Engineer: I have a target, a DUF721 domain-containing protein from Roseateles, and a 71-residue minibinder against it. How does the starting design sit?
Target: MTTRYLPPRPKPAAPEPMDFGQAVSRHGTLAQLGQRLQASQRHLAVISVALPAGMRQFVQAGTLDDQGWTVVAHNAAIATKLRHMQPVLLRLLQEQGLLLEGELRIRVRQS
Starting binder: SSEEERELKRIARKLKREFKKTGEAFTEEEIHELIKQLKQAMEEIDSEEIIEMLKELIEILEKILEKRRSQ

This is the structural model for those sequences.
């Protein structure tokens, strides 16, 4: 029975990815790595709507962890522009439910 | 199952694209952690095909470290 006060979570109609309670420790590491990297790319996609088109190719997704998300600038000039935009970028992420309690970090790419 | 193997292969292919495209954006510390996690994943996986894919990922990351140390 689905309650009206809570949106029902979709029930799986087919085999789900590995049950996390029993088998995840054997098969979870690759899946967790993939999910973390995919989520990092999602963060980049969200902020990219605010970046000038000529700037987007110089910005890359970085580490997503419990403390926040890193966006990586190709060089110092791009990083400076990102820092000036940081409040706007953080607001865009938070509007999508991202980084609600985490920080937005800006780093220059190592080359 | 074959569905799980197919999904793990998809993840490995996505990681390969990401490491080749943006792997030089990682710090040395991040690369070491990624390699550690990939080695751990190899211990969890029975598929020889997927294990070979993970070895390729490790090689990509090790080449990035090698390139940085030779600068």
């Amino acid at each position: 029975m689905t309650t009206r006060y809570l949106p029902p979570r979709p029930k799986p109609a087919a085999p789900e990815p590995m049950d996390f309670g029993q088998a995840v420790s054997r098969h979870g590491t690759l899946a967790q790595l993939g999910q973390r990297l995919q989520a990092s790319q999602r963060h980049l996609a969200v902020i990219s709507v605010a970046l000038p088109a000529g700037m987007r190719q110089f910005v890359q997704a970085g580490t997503l962890d419990d403390q926040g998300w890193t966006v990586v600038a190709h060089n110092a000039a791009i990083a400076t522009k990102l820092r000036h935009m940081q409040p706007v970028l953080l607001r865009l992420l938070q509007e999508q439910g991202l980084l609600l309690e985490g920080e937005l970090r800006i780093r220059v790419r190592q080359s | 199952s074959s569905e799980e193997e197919r999904e793990l292969k998809r993840i490995a292919r996505k990681l390969k694209r990401e490491f080749k495209k943006t792997g030089e954006a990682f710090t040395e510390e991040e690369i070491h952690e990624l390699i550690k996690q990939l080695k751990q994943a190899m211990e969890e996986i029975d598929s020889e095909e997927i294990i070979e894919m993970l070895k390729e990922l490790i090689e990509i990351l090790e080449k990035i470290l090698e390139k940085r140390r030779s600068q």

Analyst: Everything here, the poses as much as the binding outcomes, is computed from models of the two proteins together, and none of it is measured. In the modelled complex, binder helices 1 and 2 do most of the work. Leu8, Ile11 and Leu15 on helix 1 and Leu34 and Leu38 on helix 2 cover a greasy helical patch of the target: Leu30, Ala31, Leu33 and Leu37. Beside it, binder Glu44 hydrogen-bonds to target Thr29. At the far end of helix 1 the surface turns polar, and binder Glu24 and Glu30 form salt bridges with target Arg109 and Arg107.

Engineer: Start near that polar end. Is the mutant with threonine in place of Lys21, on helix 1, expected to keep, gain or lose binding?

Analyst: It is likely to keep it, so the starting design remains the running best. Lys21 only just reaches target Gln60, and so does Thr21. A side chain at the rim probably has little to lose.

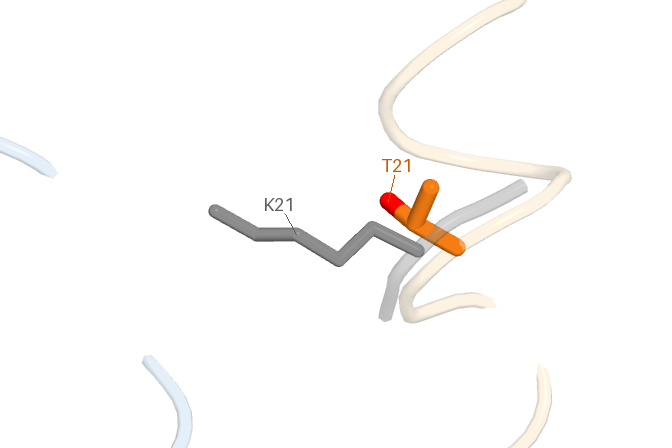
Threonine in place of Lys21, with the old side chain gray, the new one orange and target residues blue, though none is close enough to be drawn. Only one of the repeated predictions is pictured each time, with dashes for its possible hydrogen bonds; only those that persist from model to model count as bonds in the text.

Engineer: Now two substitutions together in the starting design: threonine in place of Lys21 again, plus aspartate in place of Glu24. Does that leave affinity intact?

Analyst: No, affinity is predicted to increase, and this mutant becomes the running best. Glu24 has a salt bridge with target Arg109. Asp24 keeps it, rests against the same arginine, and adds hydrogen bonds to Gln60 and, backbone to backbone, to Gln110. Since Thr21 alone changes nothing, the gain points to Asp24, perhaps because the shorter acid fits this spot more closely.

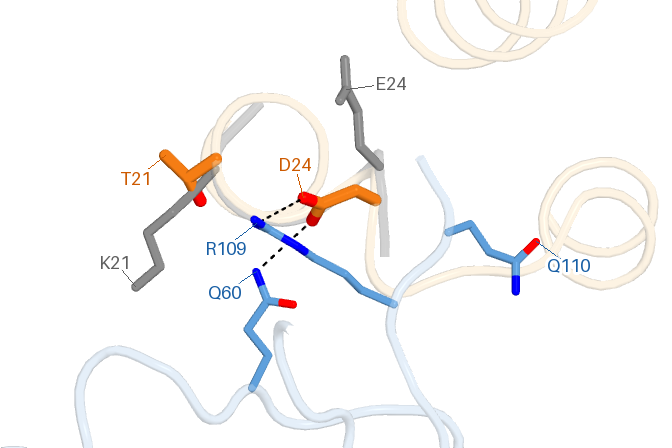
Aspartate in place of Glu24 and threonine in place of Lys21, with the old binder laid onto the new pose, near target Gln60, Arg109 and Gln110.

Engineer: On helix 2, would valine in place of Glu44 make the running best better?

Analyst: Probably not; it looks much worse, and the running best stands. Glu44 hydrogen-bonds to both the side chain and the backbone of target Thr29. Val44 has no steady contact with the target. A greasy side chain can't replace those hydrogen bonds, which is the likely reason for the drop.

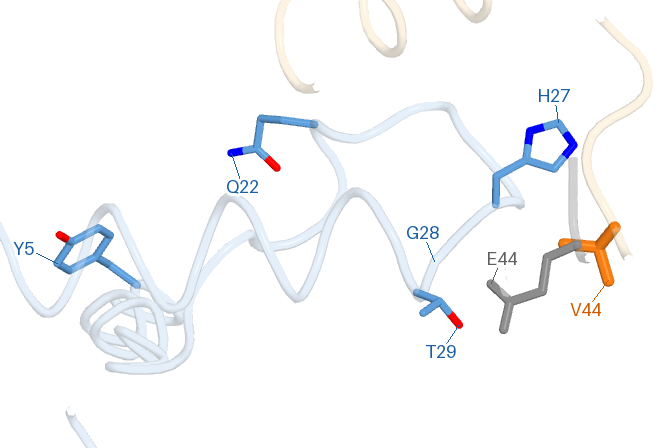
Valine in place of Glu44, with target Tyr5, Gln22, His27, Gly28 and Thr29 drawn.

Engineer: Nearby on helix 2, should I expect glycine in place of Ala41 to boost binding?

Analyst: No, expect no real change; the running best stays. Ala41 sits against target Thr29 and Leu30, while Gly41 only grazes Thr29. The methyl group lost is small, and nearby contacts shift in both directions, so the loss may simply be absorbed.

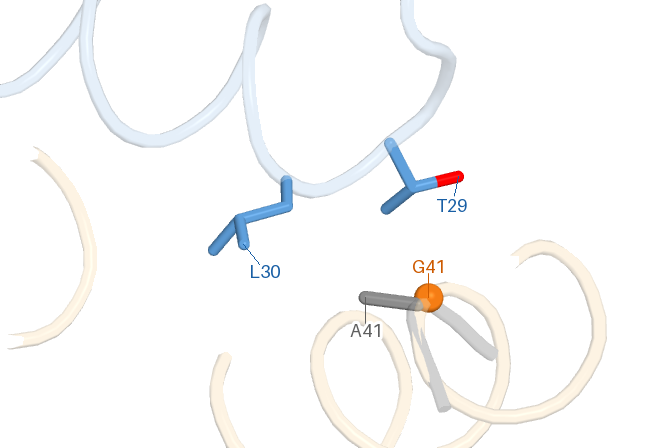
Glycine in place of Ala41, beside target Thr29 and Leu30.

Engineer: In the loop between helices 1 and 2, is tyrosine in place of Thr27 expected to keep, gain or lose binding?

Analyst: It is likely to lose a great deal of binding, so it isn't carried forward. Thr27 rests on target Arg107. Tyr27 still does, and even adds a hydrogen bond to it. Meanwhile neighbouring Asp24 loses its hydrogen bond to Gln60 and its packing on Arg109. The bulkier ring may disturb that arrangement, though the contacts alone don't account for so large a fall.

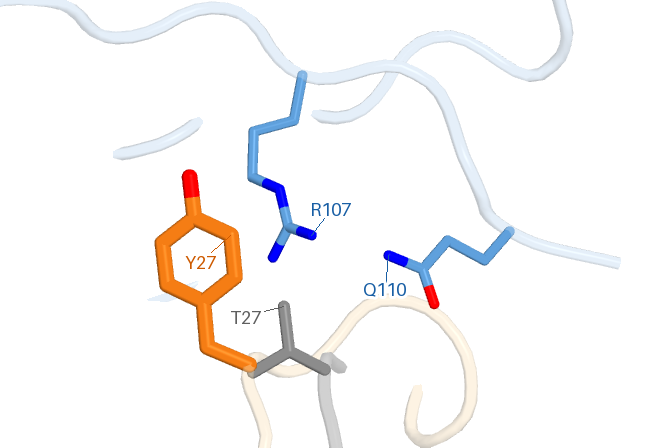
Tyrosine in place of Thr27, with target Arg107 and Gln110 drawn.

Engineer: Back to helix 2: does tyrosine in place of Ala41 leave affinity intact?

Analyst: No, affinity is predicted to drop sharply, and the running best is unchanged. Ala41 lies close against Thr29 and Leu30 of the target. With Tyr41 the model can't settle on a reliable pose, so there are no new contacts to read. Glycine is tolerated here, which suggests that the trouble is tyrosine's size.

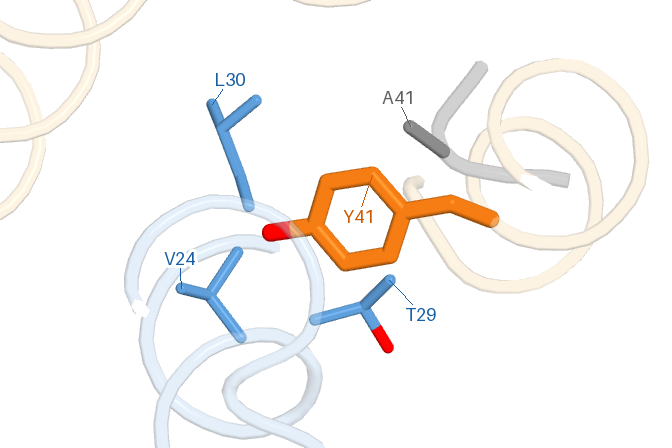
Tyrosine in place of Ala41, with target Val24, Thr29 and Leu30 drawn.

Engineer: Would phenylalanine in place of Leu15, on helix 1, together with aspartate in place of Glu43, on helix 2, make the design better?

Analyst: Probably not; it looks worse, and the running best stays. Leu15 packs on target Leu37, whereas Phe15 reaches Leu30, Leu33, Gly34 and Leu37. Residue 43 has no steady contact before or after. More contact comes with a poorer prediction, and the contacts don't say why. The two substitutions also can't be separated.

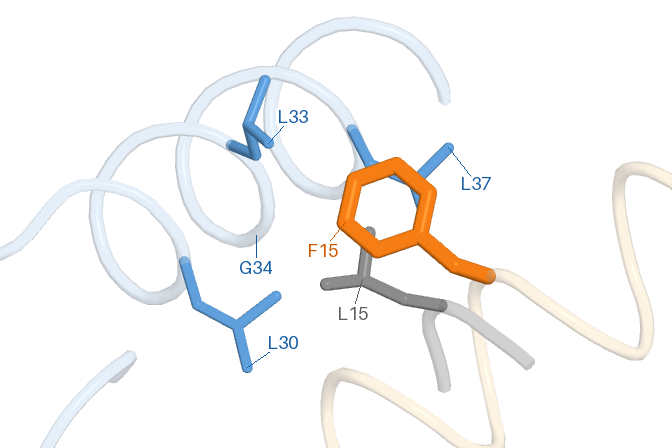
Phenylalanine in place of Leu15, from the mutant that also has aspartate in place of Glu43, near target Leu30, Leu33, Gly34 and Leu37.

Engineer: Should I expect isoleucine in place of Glu44 to boost binding?

Analyst: No, expect a steep decline; the running best holds. Glu44's hydrogen bonds to target Thr29 are again at stake, and Ile44 has no polar group to make them. The model gives no trustworthy pose for this mutant. The result matches valine at the same position.

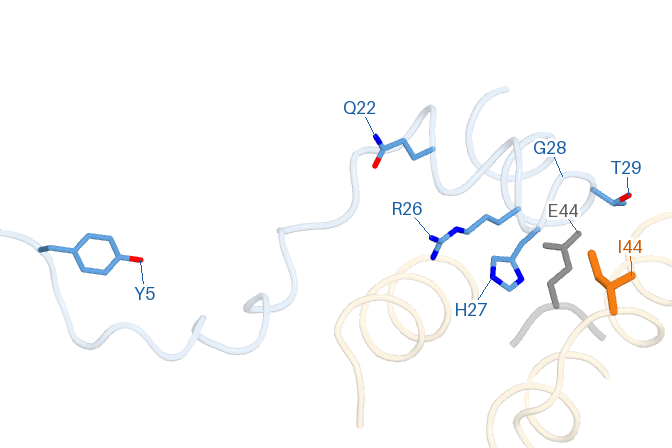
Isoleucine in place of Glu44, with target Tyr5, Gln22, Arg26, His27, Gly28 and Thr29 drawn.

Engineer: Take the two acids facing the arginines: asparagine in place of Asp24 and glutamine in place of Glu30. Is binding expected to be kept, gained or lost?

Analyst: Much of it is likely to be lost, so both acids stay in the running best. Asp24 has its salt bridge with target Arg109, and Glu30 has one with Arg107 plus a hydrogen bond to Thr63. The replacements are similar in size but uncharged, and the mutant's pose is unreliable. Losing negative charge opposite two arginines is a plausible cause, but the pair doesn't show which acid matters more.

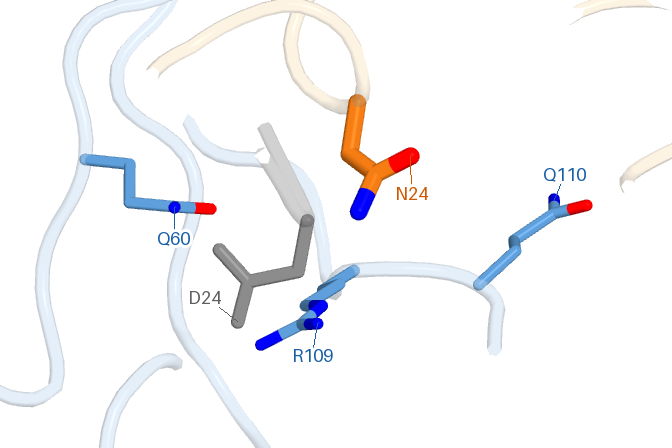
Asparagine in place of Asp24, from the mutant that also has glutamine in place of Glu30, near target Gln60, Arg109 and Gln110.

Engineer: Does serine in place of Thr21, the residue that came in with Asp24, leave affinity intact?

Analyst: Yes, affinity is predicted to be about the same, and the running best keeps Thr21. Both side chains only brush target Gln60. As with the earlier lysine, the identity of this rim residue seems to matter little.

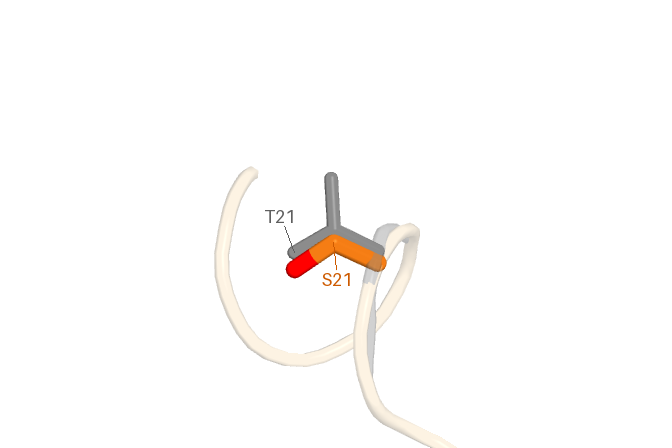
Serine in place of Thr21, with no target residue close enough to be drawn.

Engineer: Would methionine in place of Ile11, on helix 1, plus isoleucine in place of Phe26, in the loop, make it better?

Analyst: Probably not; it looks far worse, and neither is carried forward. Ile11 packs on target Leu30 and Ala31, while Phe26 lies at the edge of Thr63, Arg107 and Gln110. The mutant has no dependable pose, so its contacts can't explain the fall. Both new side chains are still greasy, and the blame can't be divided between them.

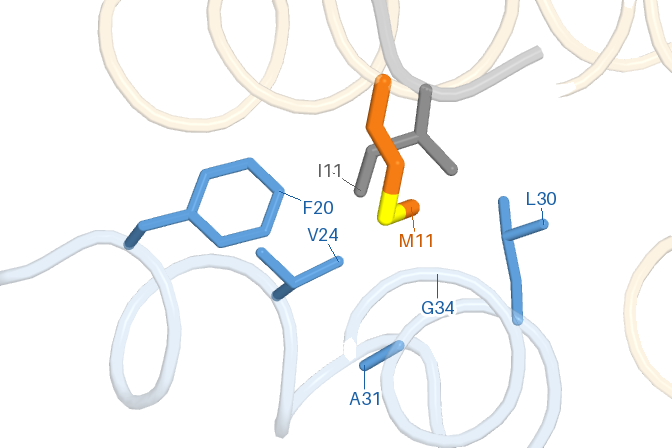
Methionine in place of Ile11, from the mutant that also has isoleucine in place of Phe26, with target Phe20, Val24, Leu30, Ala31 and Gly34 drawn.

Engineer: On helix 1, should I expect glutamine in place of Glu18 to boost binding?

Analyst: No, expect no change; the running best still has Glu18. Both side chains pack on target Leu37 and hydrogen-bond to Gln41. The partner is uncharged, so the negative charge probably contributes little.

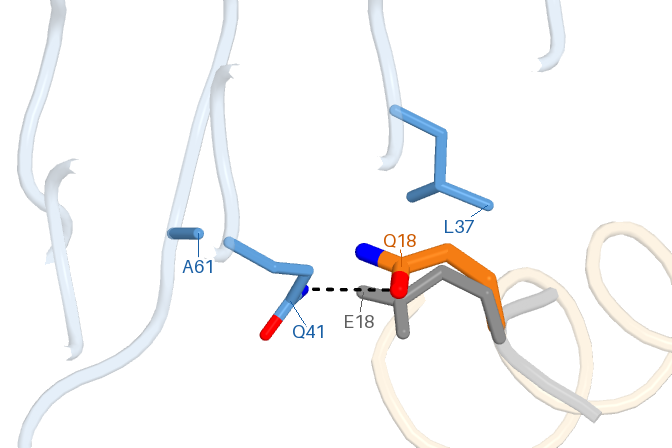
Glutamine in place of Glu18, near target Leu37, Gln41 and Ala61.

Engineer: Is leucine in place of Ala25, at the end of helix 1, expected to keep, gain or lose binding?

Analyst: It is likely to lose binding, so Ala25 stays. Ala25 packs on target Gln60 and Val72, and its backbone hydrogen-bonds to Arg107. Leu25 keeps all of that and also touches Arg109, but Asp24 loses its hydrogen bond to Gln60 and its packing on Arg109. The larger side chain may be crowding its neighbour.

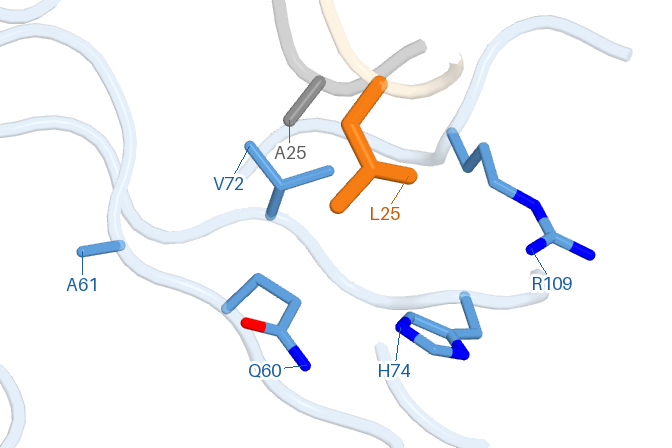
Leucine in place of Ala25, near target Gln60, Ala61, Val72, His74 and Arg109.

Engineer: Does the mutant with tyrosine in place of Asp24 and threonine in place of Glu44 leave affinity intact?

Analyst: No, affinity is predicted to drop heavily, and the running best remains. The pair removes the acid that bridges to target Arg109 and the one that hydrogen-bonds to Thr29. No reliable pose emerges. Losing either acid could plausibly hurt, but this mutant can't tell them apart.

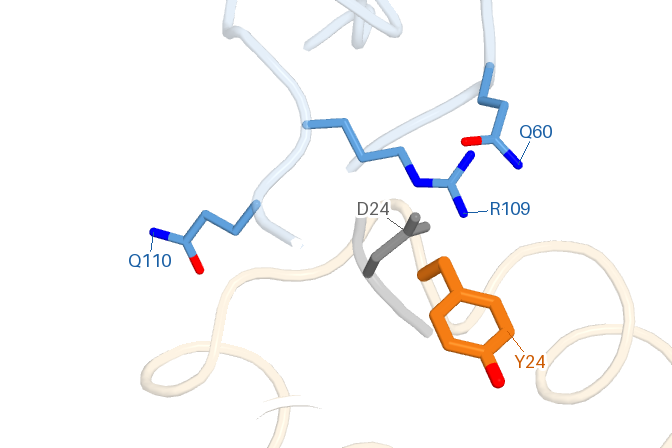
Tyrosine in place of Asp24, from the mutant that also has threonine in place of Glu44, near target Gln60, Arg109 and Gln110.

Engineer: Would tryptophan in place of Glu18 make the binder better?

Analyst: Probably, yes: stronger binding is predicted, and this mutant becomes the running best. Glu18 packs on target Leu37 and hydrogen-bonds to Gln41. Trp18 keeps Leu37, spreads onto Gly62 and Thr63, and hydrogen-bonds to the backbone of Ala61. Its broad aromatic surface, with one polar group, probably suits this mixed patch.

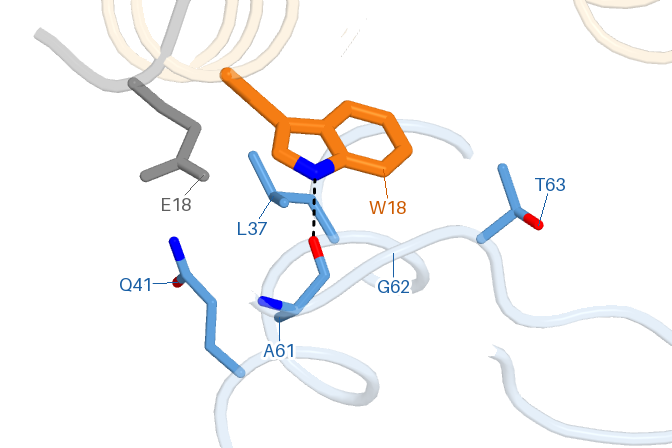
Tryptophan in place of Glu18, near target Leu37, Gln41, Ala61, Gly62 and Thr63.

Engineer: With Trp18 in place, should I expect serine in place of Leu54, on helix 3, to boost binding?

Analyst: No, expect no change; the running best keeps Leu54. Leu54 packs on target Leu30, and Ser54 scarcely reaches it. This contact seems to add little, perhaps because other greasy residues already cover Leu30.

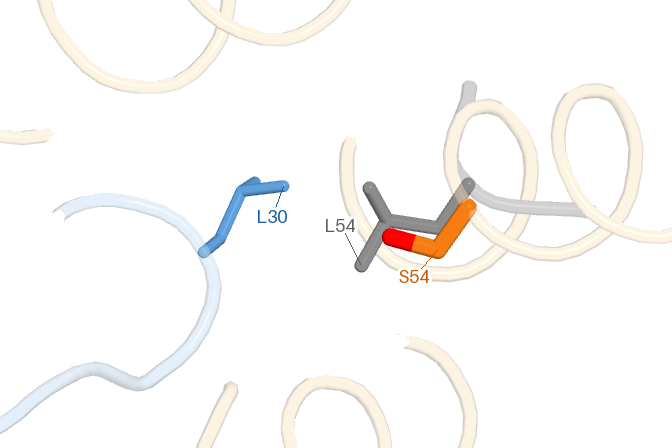
Serine in place of Leu54, beside target Leu30.

Engineer: Is tryptophan in place of Ala41 expected to keep, gain or lose binding?

Analyst: It is likely to lose much of it, so Ala41 stays. The alanine fits against target Thr29 and Leu30, and Trp41 yields no reliable pose. As with tyrosine, the likely problem is bulk.

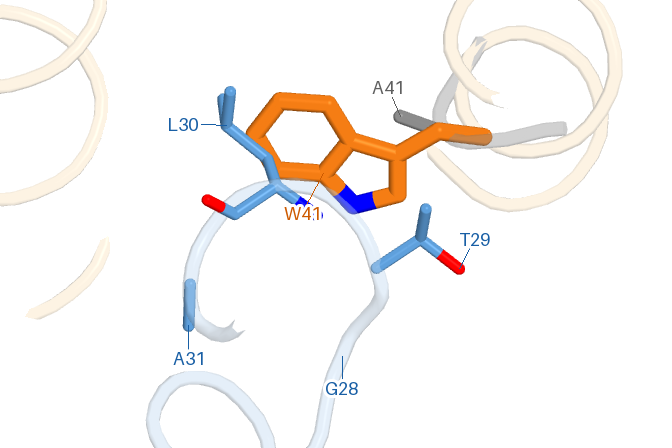
Tryptophan in place of Ala41, laid onto the earlier design's pose, with target Gly28, Thr29, Leu30 and Ala31 drawn.

Engineer: Where does that leave the design?

Analyst: The overall best is the mutant with Trp18, Thr21 and Asp24, predicted to bind far better than the starting design.
Final binder: SSEEERELKRIARKLKRWFKTTGDAFTEEEIHELIKQLKQAMEEIDSEEIIEMLKELIEILEKILEKRRSQ

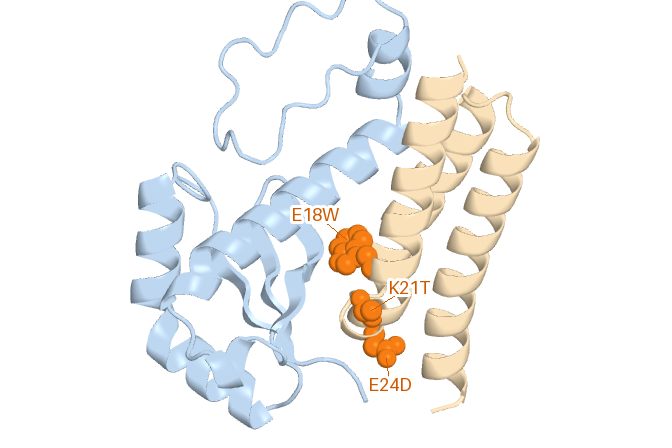
The whole final complex, target pale blue and binder pale orange, with the side chains that differ from the start as orange spheres.

Engineer: What does this target want from a binder?

Analyst: The predictions favor greasy side chains at binder positions 8, 11, 15 and 38 over target Leu30, Leu33 and Leu37. Leucine at 15 looks safer than phenylalanine, though that test carried a second substitution. Position 41 needs to be small: alanine or glycine, not tyrosine or tryptophan. Position 44 favors glutamate for its hydrogen bonds to Thr29, and valine and isoleucine both fail there in the models.

At the polar end, keep acids at 24 and 30 near Arg109 and Arg107, with aspartate preferred at 24; how much each charge matters alone is unresolved. Position 18 favors a broad aromatic, tryptophan, over glutamate or glutamine. Avoid added bulk at 25 and 27. Positions 21 and 54 tolerate change, so they are poor places to look for gains.